# Reading a minibinder's interface with an anti-sigma factor antagonist

The starting design was an 88-residue minibinder that laid its first helix and the face of a three-stranded sheet against a mostly helical surface of its target, an anti-sigma factor antagonist from Bacillaceae. All structures and binding effects here came from computation rather than measurement.

Target sequence: MNLTINVVNEQPSKSIVYLAGEIDAYTAPDLKEALIPLMRQEEQVVEVDLAEVNYMDSTGLGTFISALKSSKEYNSKLTLVNIQDCVLRLFQITGLDEIMDIRASIRGGSE

Starting binder: QNDLTKKKEEGYRRLLRLLRFFDKNSSSKYNELAIKDKKTGKLYFIEWEKDEKTGKISVSLEDEKGNKVSTTVDSLEEIAEWVLKQIQ

Co-folded model of the target and the binder:
Amino acid sequence: MNLTINVVNEQPSKSIVYLAGEIDAYTAPDLKEALIPLMRQEEQVVEVDLAEVNYMDSTGLGTFISALKSSKEYNSKLTLVNIQDCVLRLFQITGLDEIMDIRASIRGGSE
Amino acid sequence: QNDLTKKKEEGYRRLLRLLRFFDKNSSSKYNELAIKDKKTGKLYFIEWEKDEKTGKISVSLEDEKGNKVSTTVDSLEEIAEWVLKQIQ
């Protein structure tokens, strides 16, 4: 299946990347092509919105690991927002939730 | 011999589990993993690639500042052993 990638550039140094679909070996290359160049802009703040991502595997995780590495190299910032529980568990199992800036959705709350 | 202990063994098992997870679920011969040393809070990036012809594995370890060391090993177990040796 596919991944839809929509990049919205907000203020001078902020981009929001809206993702919808599945992040796996078939879609990870497209995501990497969209995400890595943003991470290589110094001081860029990149938010990746995962609200519509309902599946991710280890190849998908590798994409975000590459982005994190680039963020350290170029002093940019990667934040993952609105992550669904099923995908969040993958970050938790691998310990990446302690490494990445993740702001999971608050279920049951209003906001 | 004596240094080992539960703490070292736990680190080895956890890293090996992560390596196996990425190796099993990867469609690429090239793999990436990020880990954090709990003692120092420092991040490390591990990359490895298996040569299908020889079975040898090229592995590199890079810190947040870009300092990189590399080796060749025969198994994921050896990656875990080597990485932990580098970051101690």
């Amino acid at each position: 299946m596919n991944l839809t990638i929509n990049v919205v550039n907000e203020q001078p140094s902020k981009s929001i990347v809206y993702l919808a679909g599945e992040i796996d070996a078939y879609t990870a290359p497209d995501l990497k092509e969209a995400l890595i160049p943003l991470m290589r802009q110094e001081e860029q703040v990149v938010e990746v919105d995962l609200a519509e991502v309902n599946y991710m595997d280890s190849t998908g995780l590798g994409t975000f690991i590459s982005a994190l590495k680039s963020s350290k190299e170029y002093n940019s910032k990667l934040t993952l927002v609105n992550i669904q529980d099923c995908v969040l568990r993958l970050f938790q199992i691998t310990g990446l939730d302690e490494i990445m800036d993740i702001r999971a959705s608050i279920r049951g709350g209003s906001e | 011999q004596n240094d080992l202990t539960k703490k070292k063994e736990e680190g080895y098992r956890r890293l090996l589990r992560l390596l196996r997870f990425f190796d099993k679920n990867s469609s690429s011969k090239y793999n990436e993993l990020a880990i954090k040393d709990k003692k120092t809070g420092k991040l490390y990036f591990i990359e490895w690639e298996k040569d299908e012809k020889t079975g040898k594995i090229s592995v590199s370890l890079e810190d947040e500042k870009g300092n990189k060391v590399s080796t060749t090993v025969d198994s994921l177990e050896e990656i875990a052993e080597w990485v932990l040796k580098q970051i101690q």

On the binder's first helix, L18, F21 and F22 gathered around target T94, with F22 also reaching target S58, L61 and I65. From the sheet, binder F45 lay against target I65, L68 and K69, and binder L43 against target I99. Salt bridges joined binder E32 to target K32, and binder E47 and E62 to target K69.

Each round made one or more replacements in the incumbent, the best binder up to that point.

## The sheet face and the helix outside the interface

In round 1, introducing I79->V had essentially no effect on predicted binding. Neither side chain kept up a target contact from this spot on the second helix. Binder A34 lost its contact with target I65 at no evident cost, and the starting design stayed.

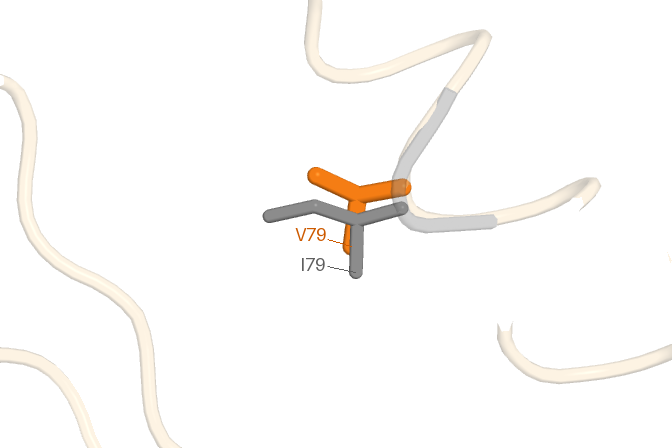
I79->V, with the old side chain gray and the new one orange; target residues, blue in these close-ups, were too distant to draw here. Each close-up shows one of several predicted models, with close polar atoms joined by dashes; only those that persist from model to model count as bonds in the text.

By the model's reckoning, round 2's E32->R plus F45->S variant was a far weaker binder than the incumbent. It could not be placed reliably, so its contacts were unknown. Arginine probably faced a like charge where the first strand's glutamate had paired with target K32, while serine removed the second strand's ring from target I65, L68 and K69. Either could have done the damage.

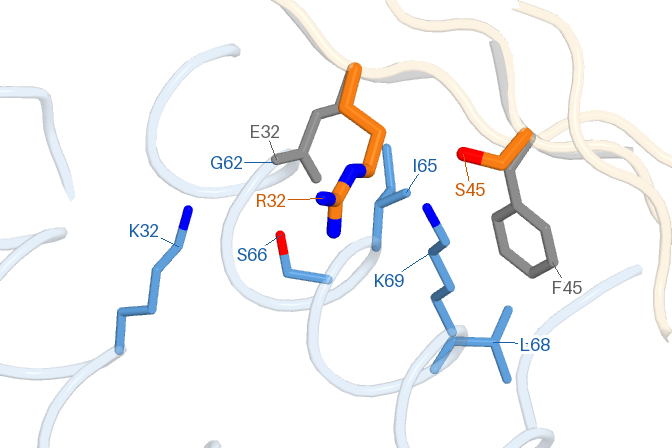
E32->R and F45->S, laid onto the earlier design's pose, with target K32, G62, I65, S66, L68 and K69.

L43->Y, in round 3, appeared to impair modelled binding. Leucine had reached from the second strand to target I99, whereas the tyrosine variant found no convincing pose. A larger ring with a polar tip may have fitted poorly against that aliphatic side chain.

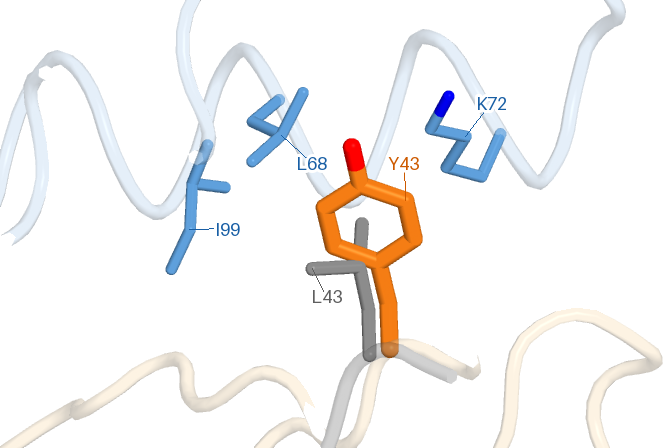
L43->Y, with target L68, K72 and I99.

Predicted binding under round 4's L43->I and E62->S was improved, and both were carried forward. Isoleucine kept the contact with target I99. On the third strand, serine gave up the salt bridge to target K69 and only grazed that lysine. The branched side chain may have fitted better, or the glutamate may have been surplus with binder E47 already pairing with target K69; this round could not separate the two.

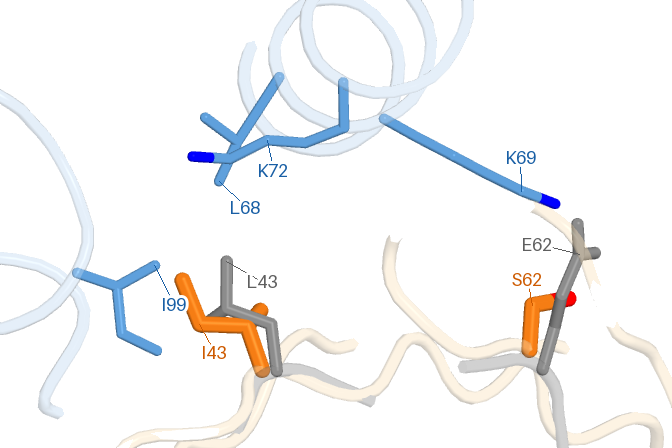
L43->I and E62->S, with target L68, K69, K72 and I99.

## The rim and the supporting positions

Judged against the new incumbent, K38->N in round 5 conferred no real change in computed binding and was not kept. The loop lysine had only brushed target E98, so there was probably little to lose when asparagine made no lasting contact. Binder S62 picked up a hydrogen bond to target K69 without apparent benefit.

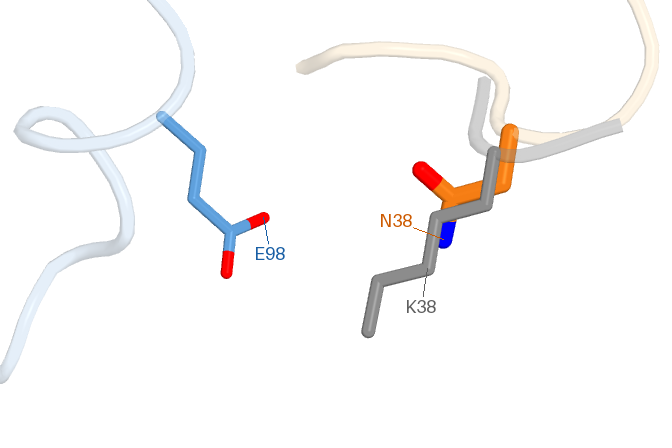
K38->N, with target E98.

After G11->L in round 6, the predicted affinity was higher, and this variant became the incumbent. Neither residue made steady contact with the target. Leucine favors a helix much more than glycine does, so it may have steadied the first helix. Elsewhere, binder K38 gained a salt bridge to target E98 and binder S62 a hydrogen bond to target K69, while binder F45 slipped off target I65.

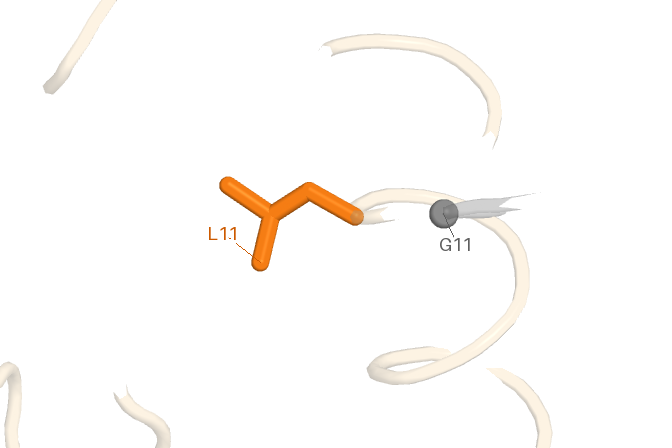
G11->L, with no target residue near enough to draw.

When introduced in round 7, L33->I impaired predicted binding. Both side chains merely skimmed target I65 from the first strand. Their neighbor, binder E32, traded its salt bridge with target K32 for one with target K69 and leaned on target I65. Binder S62 lost its hydrogen bond, and binder E64 paired with target K72. The cost may have come from a shift in how the sheet sat.

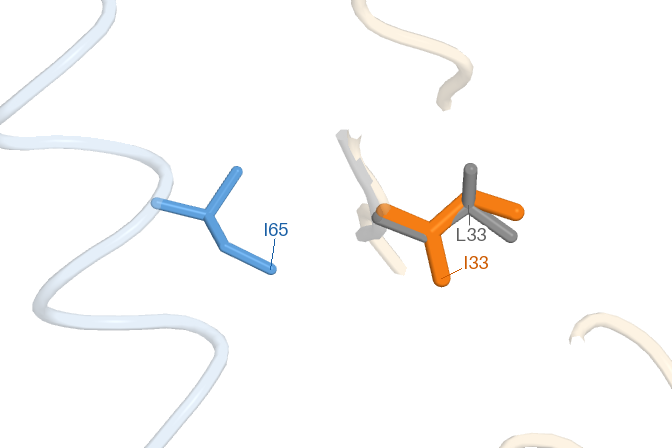
L33->I, with target I65.

## The aromatic contacts and their surroundings

In the model's view, round 8's F22->Q plus I43->K variant was a much weaker binder than the incumbent. No dependable pose emerged. Binder F22 had covered target S58, L61 and T94, and binder I43 had met target I99. Burying an amide or a charge at such sites would probably mean shedding water with little in return, though neither replacement was tested alone.

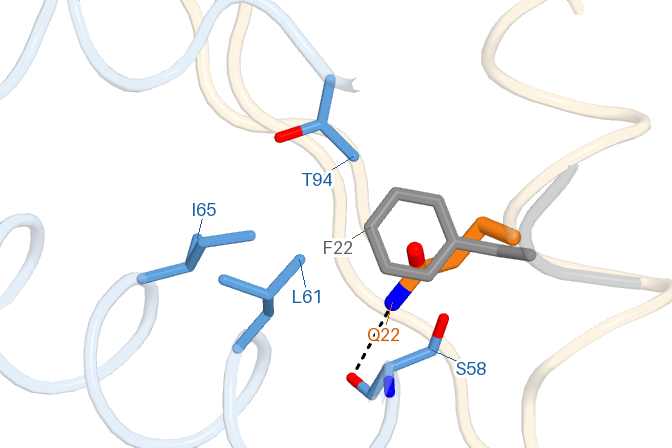
F22->Q, with target S58, L61, I65 and T94.

K7->S with I43->L, in round 9, appeared to leave modelled binding as it was, so the incumbent stood. Position 7 on the first helix had no regular target partner, and leucine met target I99 as isoleucine had. This hinted that E62->S mattered more in round 4, although the accompanying replacements left that uncertain.

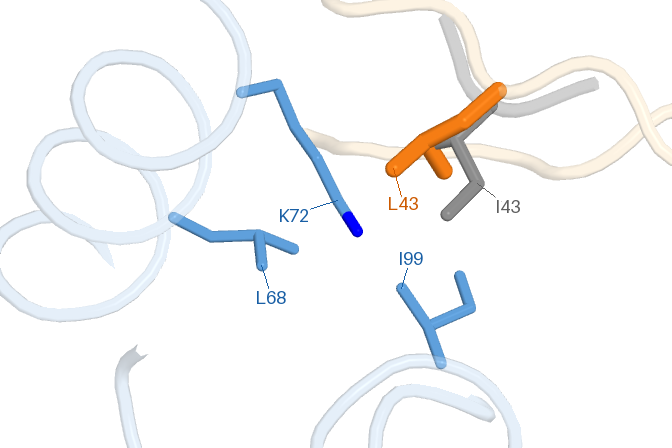
I43->L, with target L68, K72 and I99.

Under N25->Y and F45->E in round 10, computed binding was severely impaired. The model could not settle on a complex. Binder N25, in a loop, had made a backbone hydrogen bond with target S58, and binder F45 had rested on target L68 and K69. Added bulk in the loop and a charge in place of the ring were both plausible causes.

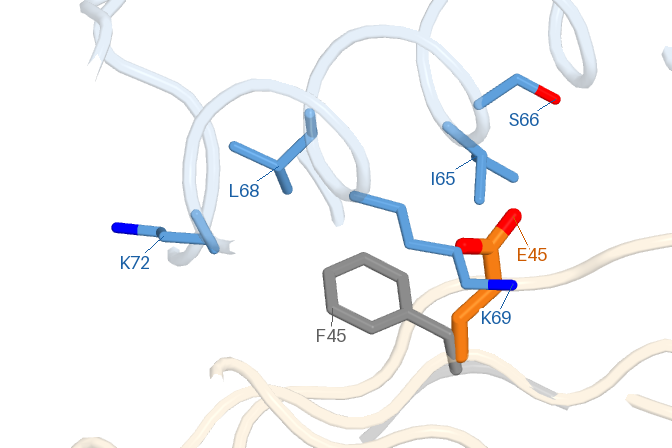
F45->E, laid onto the earlier design's pose, with target I65, S66, L68, K69 and K72.

Compared with the incumbent, round 11's E52->K and K85->R brought no appreciable change in predicted binding and were dropped. These positions, in a loop and the second helix respectively, had no stable target contacts before or after, which probably explained why even a charge reversal was tolerated.

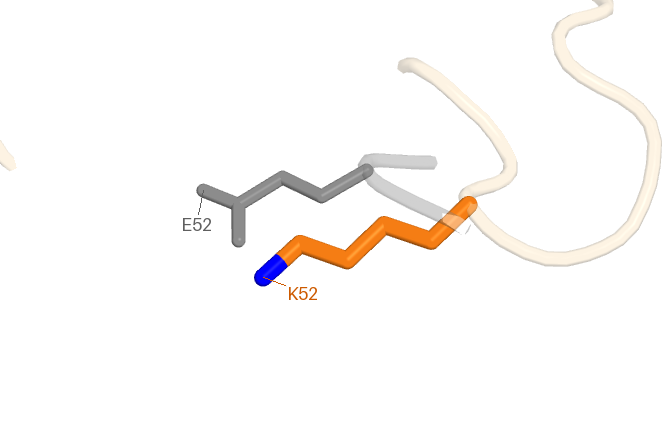
E52->K, with no target residue close enough to show.

After F21->Q in round 12, the expected affinity was far lower. The ring had spread from the first helix across target L90, I93 and T94, while glutamine hardly reached target S58 and I93. Binder N25 also lost its backbone hydrogen bond with target S58. As a lone replacement, this pointed to a need for a broad nonpolar surface at position 21.

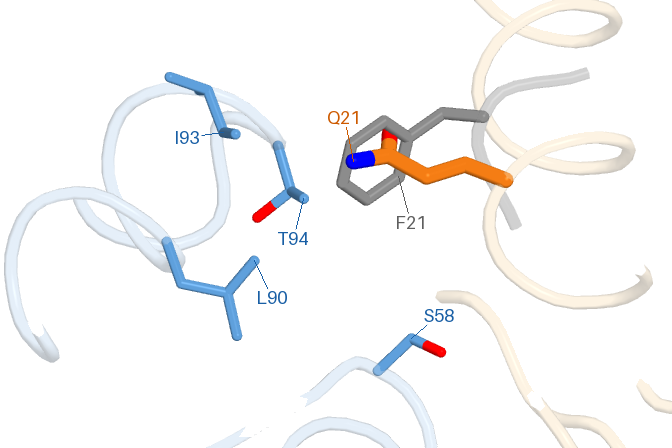
F21->Q, with target S58, L90, I93 and T94.

## The first strand and the helix against target T94

Introduced in round 13, E32->I improved predicted binding and joined the incumbent. Glutamate had offered a salt bridge to target K32 and a hydrogen bond to target S66; isoleucine instead nestled against target G62, I65 and S66. Glycine leaves a hollow on a helix surface, and filling it with hydrocarbon was plausibly worth more than those polar links.

The nearby contacts shifted too. Binder F21 moved from target L90 to target L61 and took over from binder N25 in making a backbone hydrogen bond with target S58. Binder K24 also bonded to that serine, while binder S62 lost its bond to target K69.

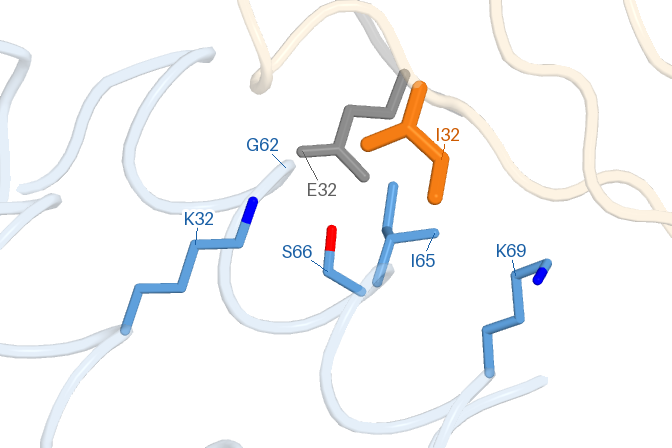
E32->I, with target K32, G62, I65, S66 and K69.

By the model's estimate, round 14's L4->I plus L18->I variant was about as good a binder as the incumbent, which stayed. On the first helix, position 4 held no target contact, and isoleucine at 18 still met target T94, apparently serving as well as leucine. Binder F21 swung from target S58 and L61 toward target L90 and I93, and binder R17 bonded to the backbone of target I93.

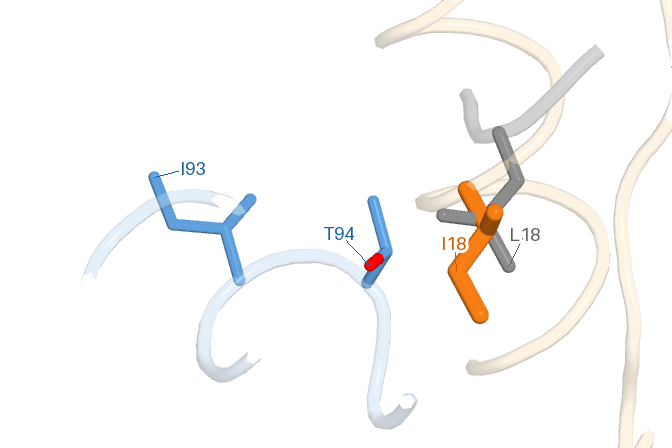
L18->I, with target I93 and T94.

L33->F, in round 15, appeared to weaken computed binding. The ring came only into glancing contact with target I65, as leucine had. Binder F21 left target S58 and L61 for target L90, while binder N25 and S26 made backbone hydrogen bonds with target S58. A similar swing had been harmless in round 14, so the contacts did not clearly explain the loss. With round 7, it suggested that leucine's shape suited the binder's own packing.

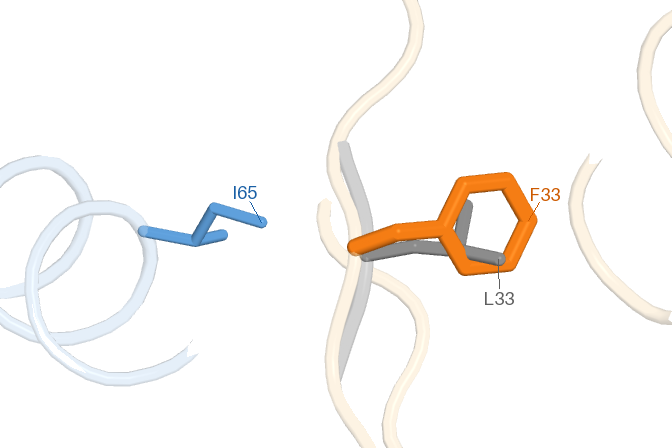
L33->F, with target I65.

Modelled binding under L18->S, in round 16, was sharply reduced. Serine scarcely reached target T94, binder F21 lost its backbone bond with target S58, and binder K24 came away from target T59. Since isoleucine had been tolerated, position 18 seemed to need nonpolar bulk more than one exact shape.

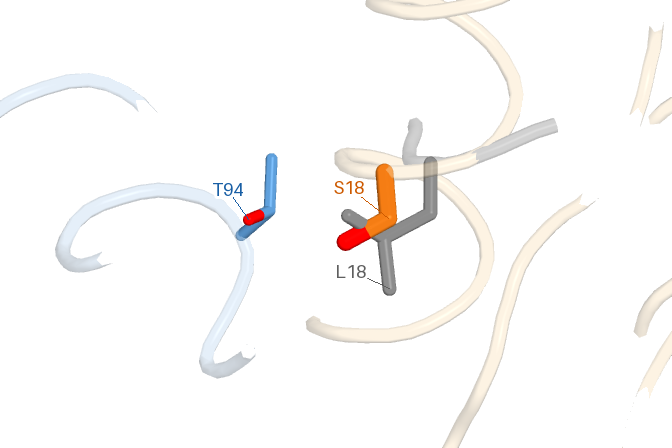
L18->S, with target T94.

## The sheet along target G62 to K69

Judged against the incumbent, I32->V with S62->E in round 17 conferred greatly diminished predicted binding. Valine held target G62 and I65 but missed target S66. Glutamate restored the salt bridge to target K69, yet sat near the like charge of target E73. Binder F21 and K24 also lost their hydrogen bonds with target S58, though binder N25 regained its own. Either replacement could have contributed.

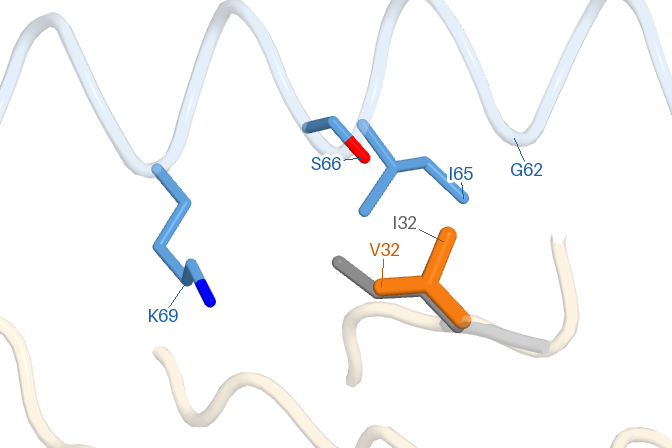
I32->V, with target G62, I65, S66 and K69.

After I32->V alone, in round 18, the computed affinity was again far lower. Valine once more fell short of target S66, binder K24 let go of target S58 and T59, and binder Y30 left target A28. Losing one methylene apparently loosened the adjoining loop as well. Valine was thus enough to account for a large drop in round 17, leaving the effect of S62->E unresolved.

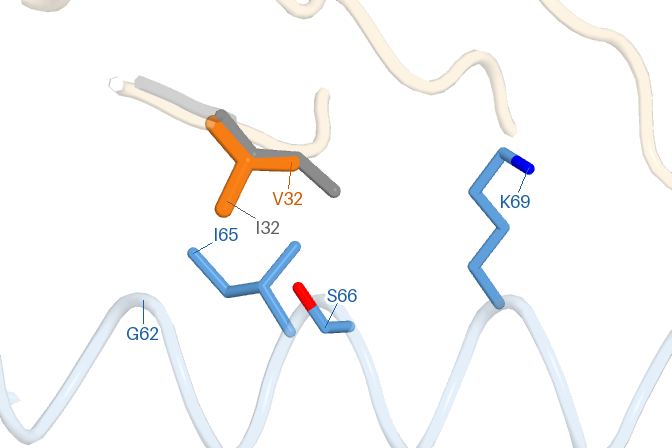
I32->V, shown with target G62, I65, S66 and K69.

When introduced by itself in round 19, F45->E badly impaired predicted binding. No trustworthy pose remained. The ring had covered target I65, L68 and K69, and the chance of pairing with that lysine seemed a poor exchange for the nonpolar contact. This replacement could have sufficed for round 10's result, so N25->Y remained an open question.

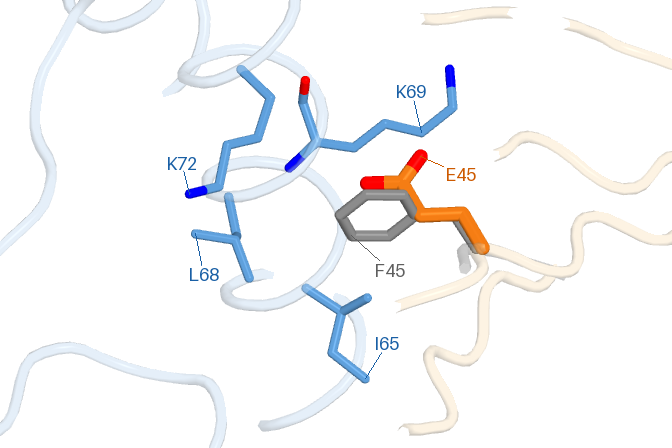
F45->E, laid onto the earlier design's pose, with target I65, L68, K69 and K72.

## The whole interface

The best design was the one from round 13, carrying G11->L, E32->I, L43->I and E62->S. It was predicted to bind far better than the starting design, and its interface was modelled with confidence.

Final binder: QNDLTKKKEELYRRLLRLLRFFDKNSSSKYNILAIKDKKTGKIYFIEWEKDEKTGKISVSLSDEKGNKVSTTVDSLEEIAEWVLKQIQ

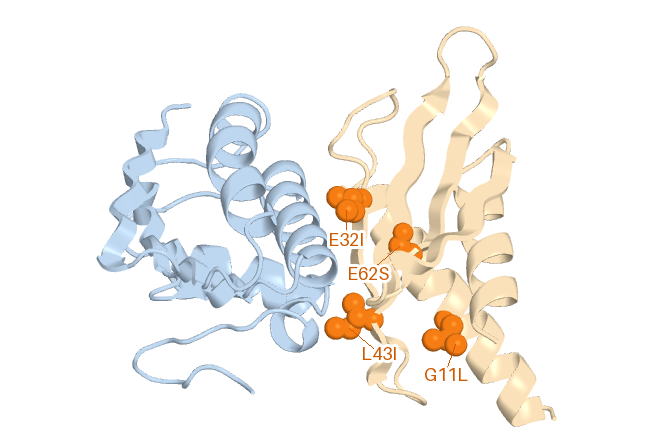
The final complex, with the target pale blue, the binder pale orange and the side chains that differ from the start as orange spheres.

Against this target, the predictions favored closely fitted nonpolar side chains. On the binder's first helix, that meant leucine or isoleucine at 18 and phenylalanine at 21, both against target T94. Phenylalanine at 22 probably mattered too, though it was never replaced alone. On the sheet, they favored isoleucine at 32 across target G62, I65 and S66, phenylalanine at 45 over target I65, L68 and K69, and isoleucine or leucine at 43 against target I99. Leucine was preferred at the supporting binder positions 11 and 33.

Salt bridges seemed more negotiable: the best design paired binder E47 with target K69 and binder E64 with target K72, but did without the original bridges from binder positions 32 and 62. The predictions argued against polar or charged replacements at binder 18, 21 and 45, tyrosine at 43, isoleucine or phenylalanine at 33, and shortening the isoleucine at 32 even to valine.